# Shaping a nanobody against an SRPBCC domain protein

The target is an SRPBCC domain-containing protein from Erythrobacteraceae: MSHTIRTQIEIDAPKERIWDILVDLDRYHEWNPFITDARGRIAPGATFEVRPRTDSGKRHVFVPQVTDYREHREFTWTGAFYFRWIALGDHTFRLTELENGRVRVDHDERIYGFAAPLLYLLTKEQIMTGFEAMNAALKTRAETIDGSAPQ

The starting binder is a nanobody: QVQLQESGGGLVQAGSSLRLACAATGSSESIVLIGWYRQAPGKQRGMVAIITGDGSTRYADSVKGRFTISRDNAKNTVYLQMNSLKPEDTATYYCHALLVDLSGYGPDFSSYWGQGTQVTVSS

In silico complex, binder last:
């Protein structure tokens, strides 16, 4: 059984620029309010760590693997909720060029496995809010001339 | 902070029953699942039985039909009823809880373990 959280945003920037921002995990700490501490680069088969925002020493470090990669179109990473038998999450970004020159970014999470119905119920509103915050920050960064100060 | 306190272990003869209890205290976090793991000397710690926050259960194949996990929400306590005990069930039994904190932008998961209670089954 699986449950899916779906968000989207339209961004006025080339898909290649949006992609370059999304795949560069080393720079997520500069802009991303949802995933604040990650390292590496999205590439086929890559694994990476996502560390929790708050540090009690007990928080789970998430270690996903890239399981689908189609350059400038979409990628998915898959990670476990603690143990794989508890539940898995497929986290997808998909870029679609629109007729008006904008790009639609679909930003989805599919939760599946033994505890998926409960995890979805408990977490869906919080994840939706986090995705929307990340989407808005991605839009701002992609539409801004490459610089650290507001334009 | 969640604290997990196990009780109910002991030394029994094969074929006997025991009931373990795990009392959870001290958290505003939501329980994703809670349950029991066991570790015999020289072995890896393995899942025995778990119950989710909404009541779904899962058992190791070696204990199906003999062990039953249940939850008393009023007492915030999880029980493991162990029937038809075998010498192979001899182990330290640990309570484990997986919780989630929902106060930030994204969920933060935390894992807690009890101190363990010894179950010894003699032939």
């Amino acid at each position: 059984m699986s449950h899916t959280i779906r968000t989207q945003i339209e961004i006025d920037a080339p898909k290649e620029r949006i992609w370059d921002i999304l795949v560069d995990l080393d720079r997520y700490h500069e802009w991303n309010p949802f995933i604040t501490d990650a390292r590496g680069r999205i590439a086929p088969g890559a694994t990476f760590e996502v560390r929790p925002r708050t540090d009690s020493g007990k928080r789970h470090v998430f270690v996903p693997q890239v399981t689908d990669y189609r350059e400038h179109r979409e990628f998915t990473w898959t990670g476990a909720f603690y143990f794989r038998w508890i539940a898995l999450g497929d986290h997808t970004f998909r870029l679609t060029e629109l007729e008006n020159g904008r790009v639609r970014v679909d930003h989805d999470e599919r939760i599946y496995g033994f505890a998926a119905p409960l995890l979805y119920l408990l977490t869906k509103e919080q994840i939706m809010t986090g995705f929307e915050a990340m989407n808005a920050a991605l839009k701002t960064r992609a539409e801004t001339i490459d610089g650290s100060a507001p334009q | 902070q969640v604290q997990l306190q196990e009780s109910g272990g002991g030394l029994v003869q094969a074929g006997s029953s025991l009931r373990l209890a795990c009392a959870a205290t001290g958290s505003s976090e939501s329980i994703v699942l809670i349950g029991w793991y066991r570790q015999a000397p020289g072995k890896q710690r393995g899942m025995v039985a778990i119950i989710t926050g909404d009541g779904s259960t899962r058992y190791a194949d070696s204990v199906k039909g003999r062990f039953t996990i249940s939850r008393d929400n009023a007492k915030n306590t999880v029980y493991l009823q162990m029937n038809s005990l075998k010498p192979e069930d001899t182990a330290t039994y640990y309570c484990h809880a997986l919780l989630v904190d929902l106060s930030g932008y994204g969920p933060d998961f935390s894992s807690y373990w009890g101190q363990g209670t010894q179950v010894t089954v003699s032939s």

The site combines a helical stretch of the target, from L118 to A133, with loops carrying aromatic residues such as F81, Y82, W85 and F114 and basic ones such as K58 and R59. Nanobody positions are numbered sequentially along the chain.

All structures and binding effects described here are computed, and none has been measured. Each candidate adds substitutions to the best binder so far, called the parent sequence.

## CDR1 and CDR3 along the helices and loops

The first candidate carries V32W in CDR1, where valine rests against the target's L119. One would expect this variant to bind about as tightly as the parent sequence, which stays in place. Tryptophan also reaches the target's I86 and L122, but the binder's L102 loses L122, so the gain may be offset.

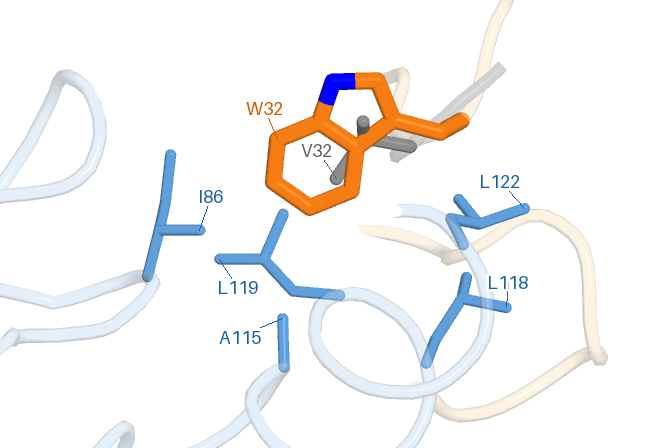
V32W beside the target's I86, L119 and L122, with the old side chain gray, the new one orange and target residues blue. Throughout, dashed lines are the polar contacts of just the one model drawn; the text goes by what most predictions agree on, which may be fewer bonds.

Next come L98V and S110D in CDR3. The leucine lies against the target's Y82, and the serine against its K58. With this pair, predicted binding holds steady, and neither is kept. Valine still meets Y82, while aspartate trades K58 for a salt bridge to the target's R59. Such a bridge may gain little because both charges must shed water.

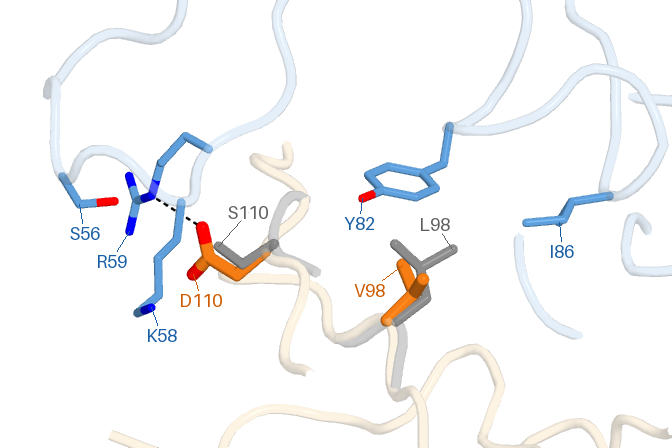
L98V and S110D near the target's K58, R59 and Y82.

G104T and Y105F alter a glycine whose backbone hydrogen-bonds to the target's Q126 and a tyrosine that covers its P33, T129, G130 and A133. Applied to the parent sequence, they are computed to be binding-neutral and are set aside. The backbone bond survives, and phenylalanine keeps all but G130, suggesting that the ring matters more than its hydroxyl.

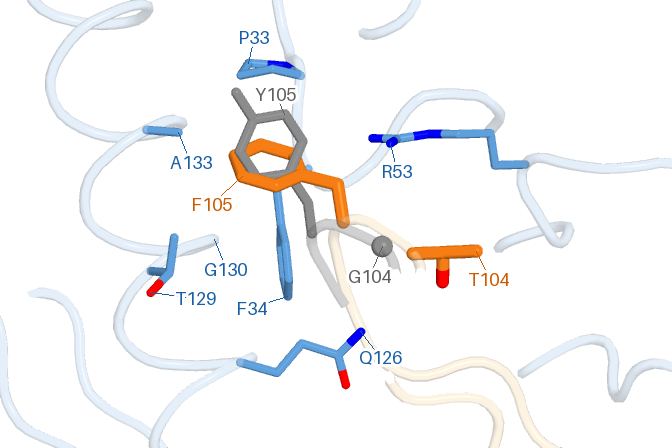
G104T and Y105F with the target's P33, Q126, T129, G130 and A133.

## CDR2 and the CDR3 loop

The binder is now altered by T52I and F109Y. Its T52 touches the target's F114, while F109 sits against the target's F81 and L119 and shares a backbone hydrogen bond with its H60. The modelled grip loosens, so both are dropped. Isoleucine adds the target's A115 and L118, but the binder's D54 loses L118. Tyrosine gains the target's F62 but lacks the H60 bond. Either loss could contribute.

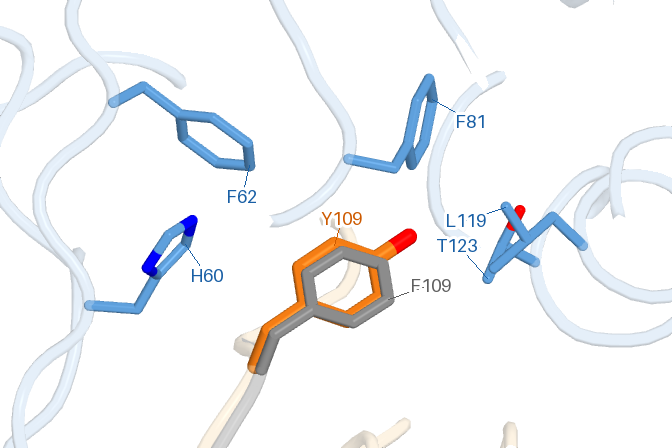
F109Y among the target's H60, F62, F81 and L119.

T57G and S110N replace a CDR2 threonine that only grazes the target's F114 and the serine beside its K58. One would expect this variant to bind more weakly, and the parent sequence is retained. Both new residues make much the same contacts as the old, leaving the decline unexplained.

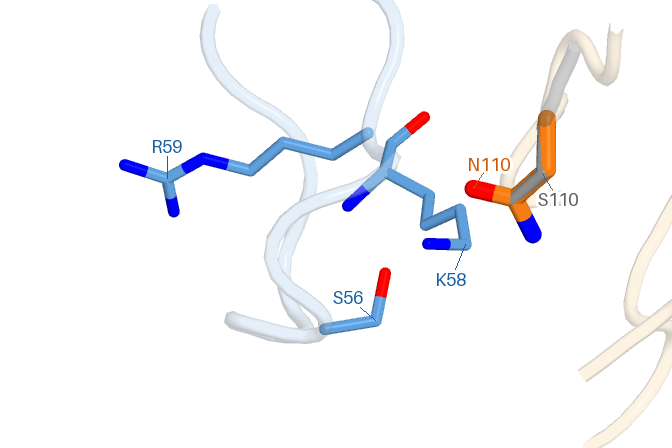
S110N near the target's S56, K58 and R59.

The following candidate carries S110N alone, again replacing the serine against the target's K58. Predicted binding holds steady, and the substitution is not adopted. Asparagine only brushes the target's K58 and R59. This points to T57G as the earlier liability, perhaps because glycine makes CDR2 too flexible.

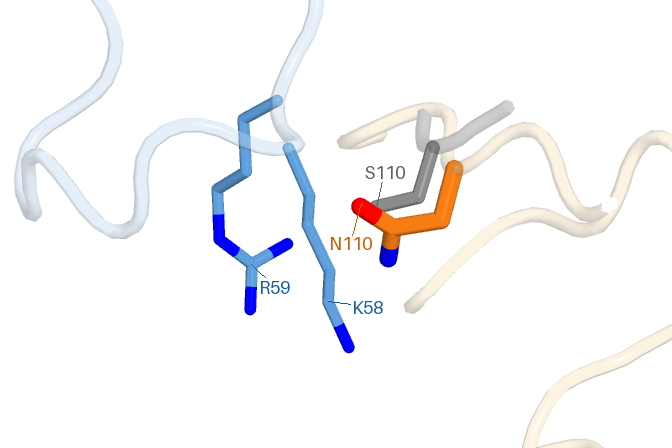
S110N with the target's K58 and R59.

G53P changes a CDR2 glycine in faint contact with the target's L118. Applied to the parent sequence, it disfavors binding in the prediction and is discarded. Proline settles against L118, but the binder's D54 loses that contact. The rigid ring may force an awkward backbone shape on this turn.

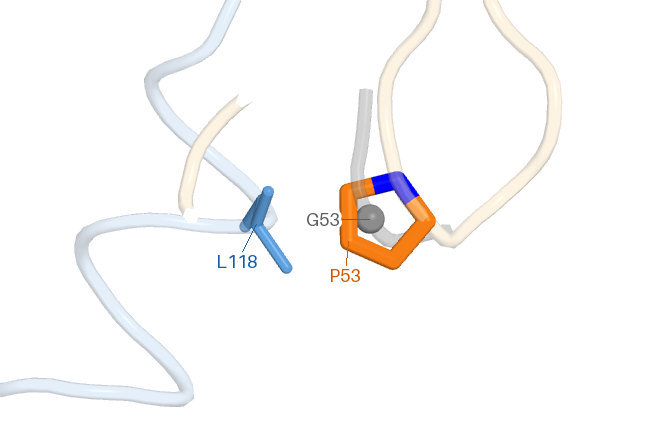
G53P next to the target's L118.

The binder next receives R58N and L102F. Its R58 lies across the target's W85 and F114, while L102 contacts the target's L122, T123 and Q126, with a backbone hydrogen bond to Q126. The computed grip loosens, and neither is kept. The shorter asparagine misses W85. Phenylalanine keeps leucine's neighbors, but the backbone bonds to Q126 from binder positions 102 and 106 disappear. Lost aromatic packing or a shifted CDR3 could be responsible.

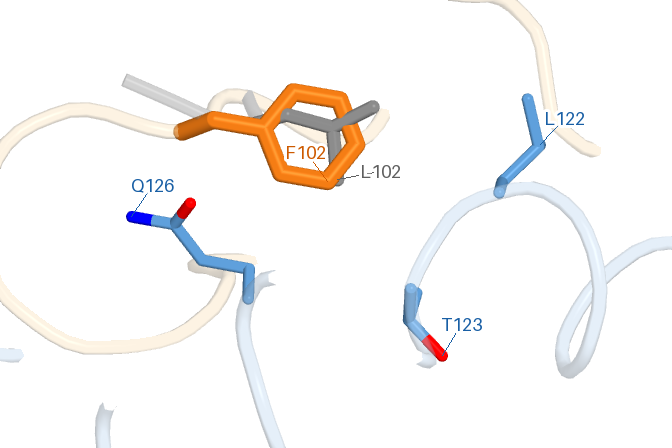
L102F against the target's L122, T123 and Q126.

## CDR3 between the helical stretch and the basic loop

Y105L and D108P replace the tyrosine spanning the target's P33, T129, G130 and A133 and an aspartate against its R59. One would expect this variant to bind far more weakly, so the parent sequence stands. Both new residues make only glancing contact, and the binder's L102 loses its packing on the target's L122 and T123 and its bond to Q126. Removing a broad ring while constraining the backbone plausibly unseats the loop, though the two effects cannot be separated.

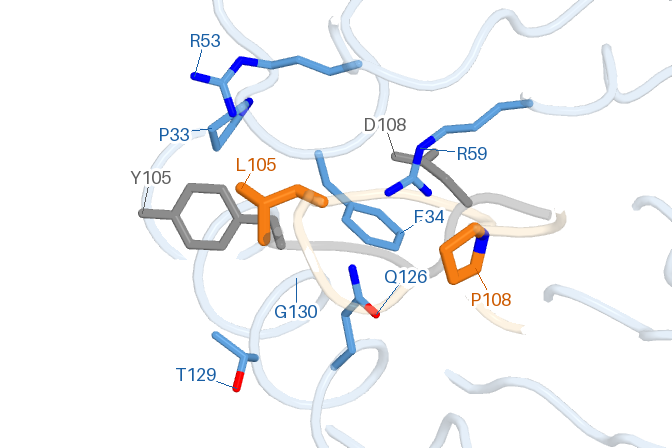
Y105L and D108P near the target's P33, F34, R59 and Q126.

P107F replaces a proline resting on the target's T123, Q126 and I127. With this substitution, predicted binding improves, and the candidate becomes the parent sequence. Phenylalanine keeps T123 and I127 and extends to the target's F81, apparently filling hydrophobic space between helix and loop. This seems to outweigh several losses, including the backbone bond from the binder's F109 to the target's H60.

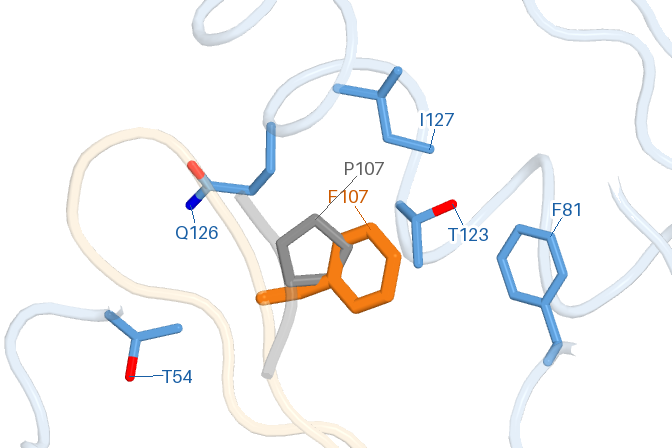
P107F among the target's F81, T123, Q126 and I127.

L33V and F109Y come next. In the new parent sequence, L33 touches the target's W85 and I86, and F109 touches its H60, F81, Y82 and L119. The pair is computed to be binding-neutral and is left behind. Valine gives up W85 and tyrosine gives up L119, but the binder's framework Y37 picks up the target's F83 and W85, possibly compensating.

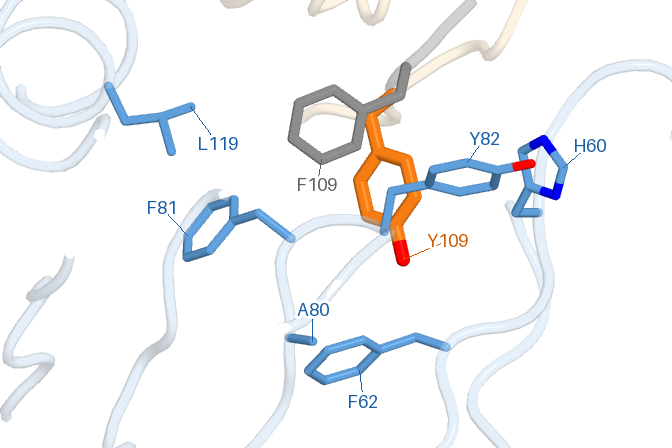
F109Y with the target's H60, F81, Y82 and L119.

The binder is then altered by F107G and S110N. Its F107 bridges the target's F81, T123 and I127, while S110 now has no lasting contact. The modelled grip loosens, and both are rejected. Asparagine meets the target's K58, but glycine makes no stable contact. Since S110N was neutral in the earlier parent sequence, losing the ring is the likelier cause.

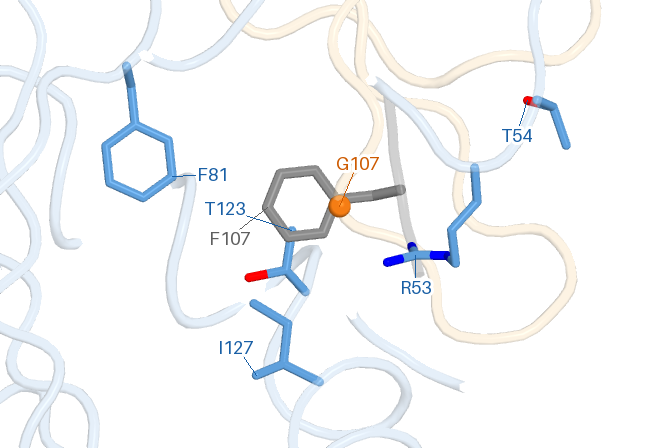
F107G beside the target's F81, T123 and I127.

F109L and S111A replace the phenylalanine against the target's H60, F81, Y82 and L119 and a serine that now just skims Y82. One would expect this variant to bind more tightly, and it becomes the parent sequence. Leucine nestles against the target's H60, F62 and F81 and restores the backbone bond to H60. Alanine contacts Y82 and forms a backbone bond to the target's K58. Together, the smaller side chains may let the two backbones pair more closely.

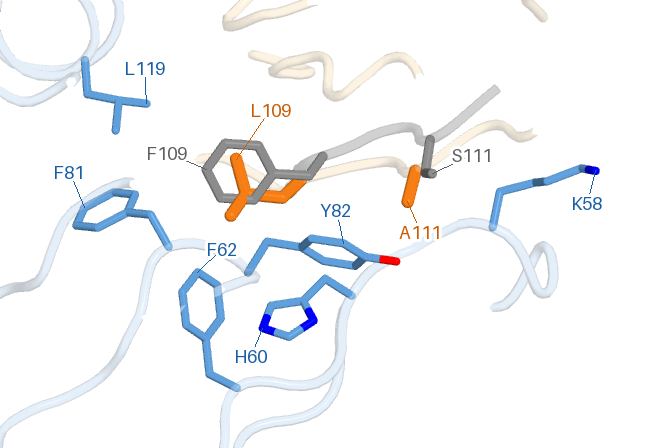
F109L and S111A with the target's K58, H60, F62, F81 and Y82.

G104K and S110I change a glycine now barely within reach of the target's Q126 and a serine now hydrogen-bonded to its R59. With these substitutions, predicted binding improves, and both are carried forward. Lysine only grazes the target's Q126 and T129, whereas isoleucine lies against its K58 and R59, whose long carbon stems can offer a nonpolar surface. The binder's S103 and D108 also engage the target's R53. Isoleucine has the clearer contacts, but neither substitution is tested alone.

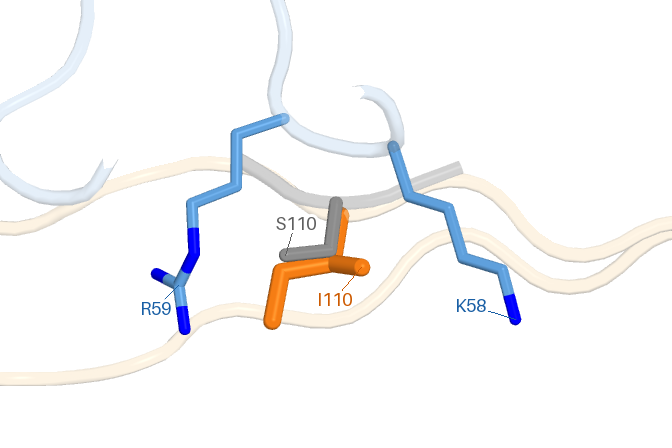
S110I against the target's K58 and R59.

## Around the target's L118, F34 and K58

D54N changes a CDR2 aspartate that leans on the target's L118. Applied to the parent sequence, it is predicted to be binding-neutral and is not retained. The similarly shaped asparagine keeps the contact, suggesting that charge matters little here.

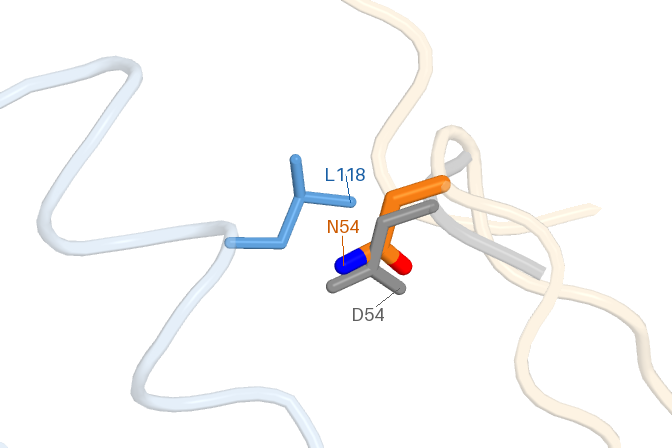
D54N beside the target's L118.

The binder is altered by G106D and Y112K. Its G106 lightly touches the target's F34 and Q126, and Y112 rests on the target's K58. The computed grip loosens sharply, so both are dropped. Aspartate presses against F34, lysine finds no stable partner, and the binder's H96 and D101 lose their packing on the target's Y82 and R59, respectively. A charge beside a nonpolar ring could be costly, as could a lysine near the target's basic loop.

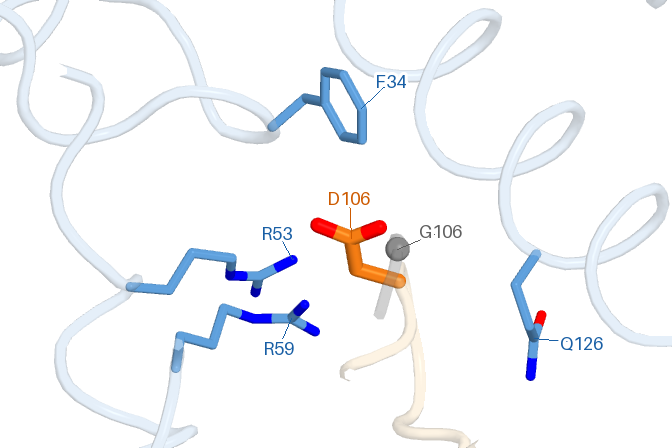
G106D near the target's F34, R53, R59 and Q126.

## The whole interface

The best design carries G104K, P107F, F109L, S110I and S111A, all in CDR3. It is predicted to bind far better than the starting nanobody, with a confidently modelled interface.

Its sequence is: QVQLQESGGGLVQAGSSLRLACAATGSSESIVLIGWYRQAPGKQRGMVAIITGDGSTRYADSVKGRFTISRDNAKNTVYLQMNSLKPEDTATYYCHALLVDLSKYGFDLIAYWGQGTQVTVSS

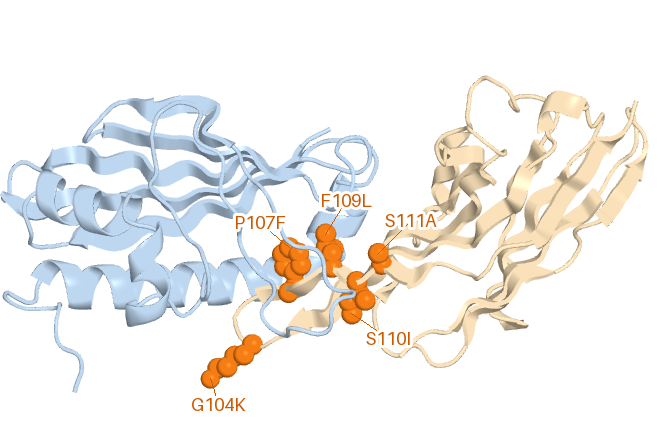
The final complex, with the target pale blue, the binder pale orange and side chains that differ from the start as orange spheres.

The predictions favor a CDR3 that spans the target's helical stretch and loops. The clearest preference is for a large hydrophobic side chain, phenylalanine, at binder position 107, facing the target's F62, F81, T123 and I127. An aromatic ring at 105 covers the target's P33 and nearby helix. Leucine at 109 with alanine at 111 suits backbone pairing with the target's H60 and K58. Isoleucine at 110, favored alongside lysine at 104, lines the target's K58 and R59, while the binder's D101 and D108 form salt bridges to R59.

In CDR2, the predictions favor keeping G53 and T57, and probably R58 across the target's W85 and F114. They disfavor proline at binder position 53 and glycine at 107, and most strongly the pairs Y105L with D108P and G106D with Y112K. Added bulk or a new salt bridge is not enough by itself, and is best judged alongside the contacts that neighboring residues lose.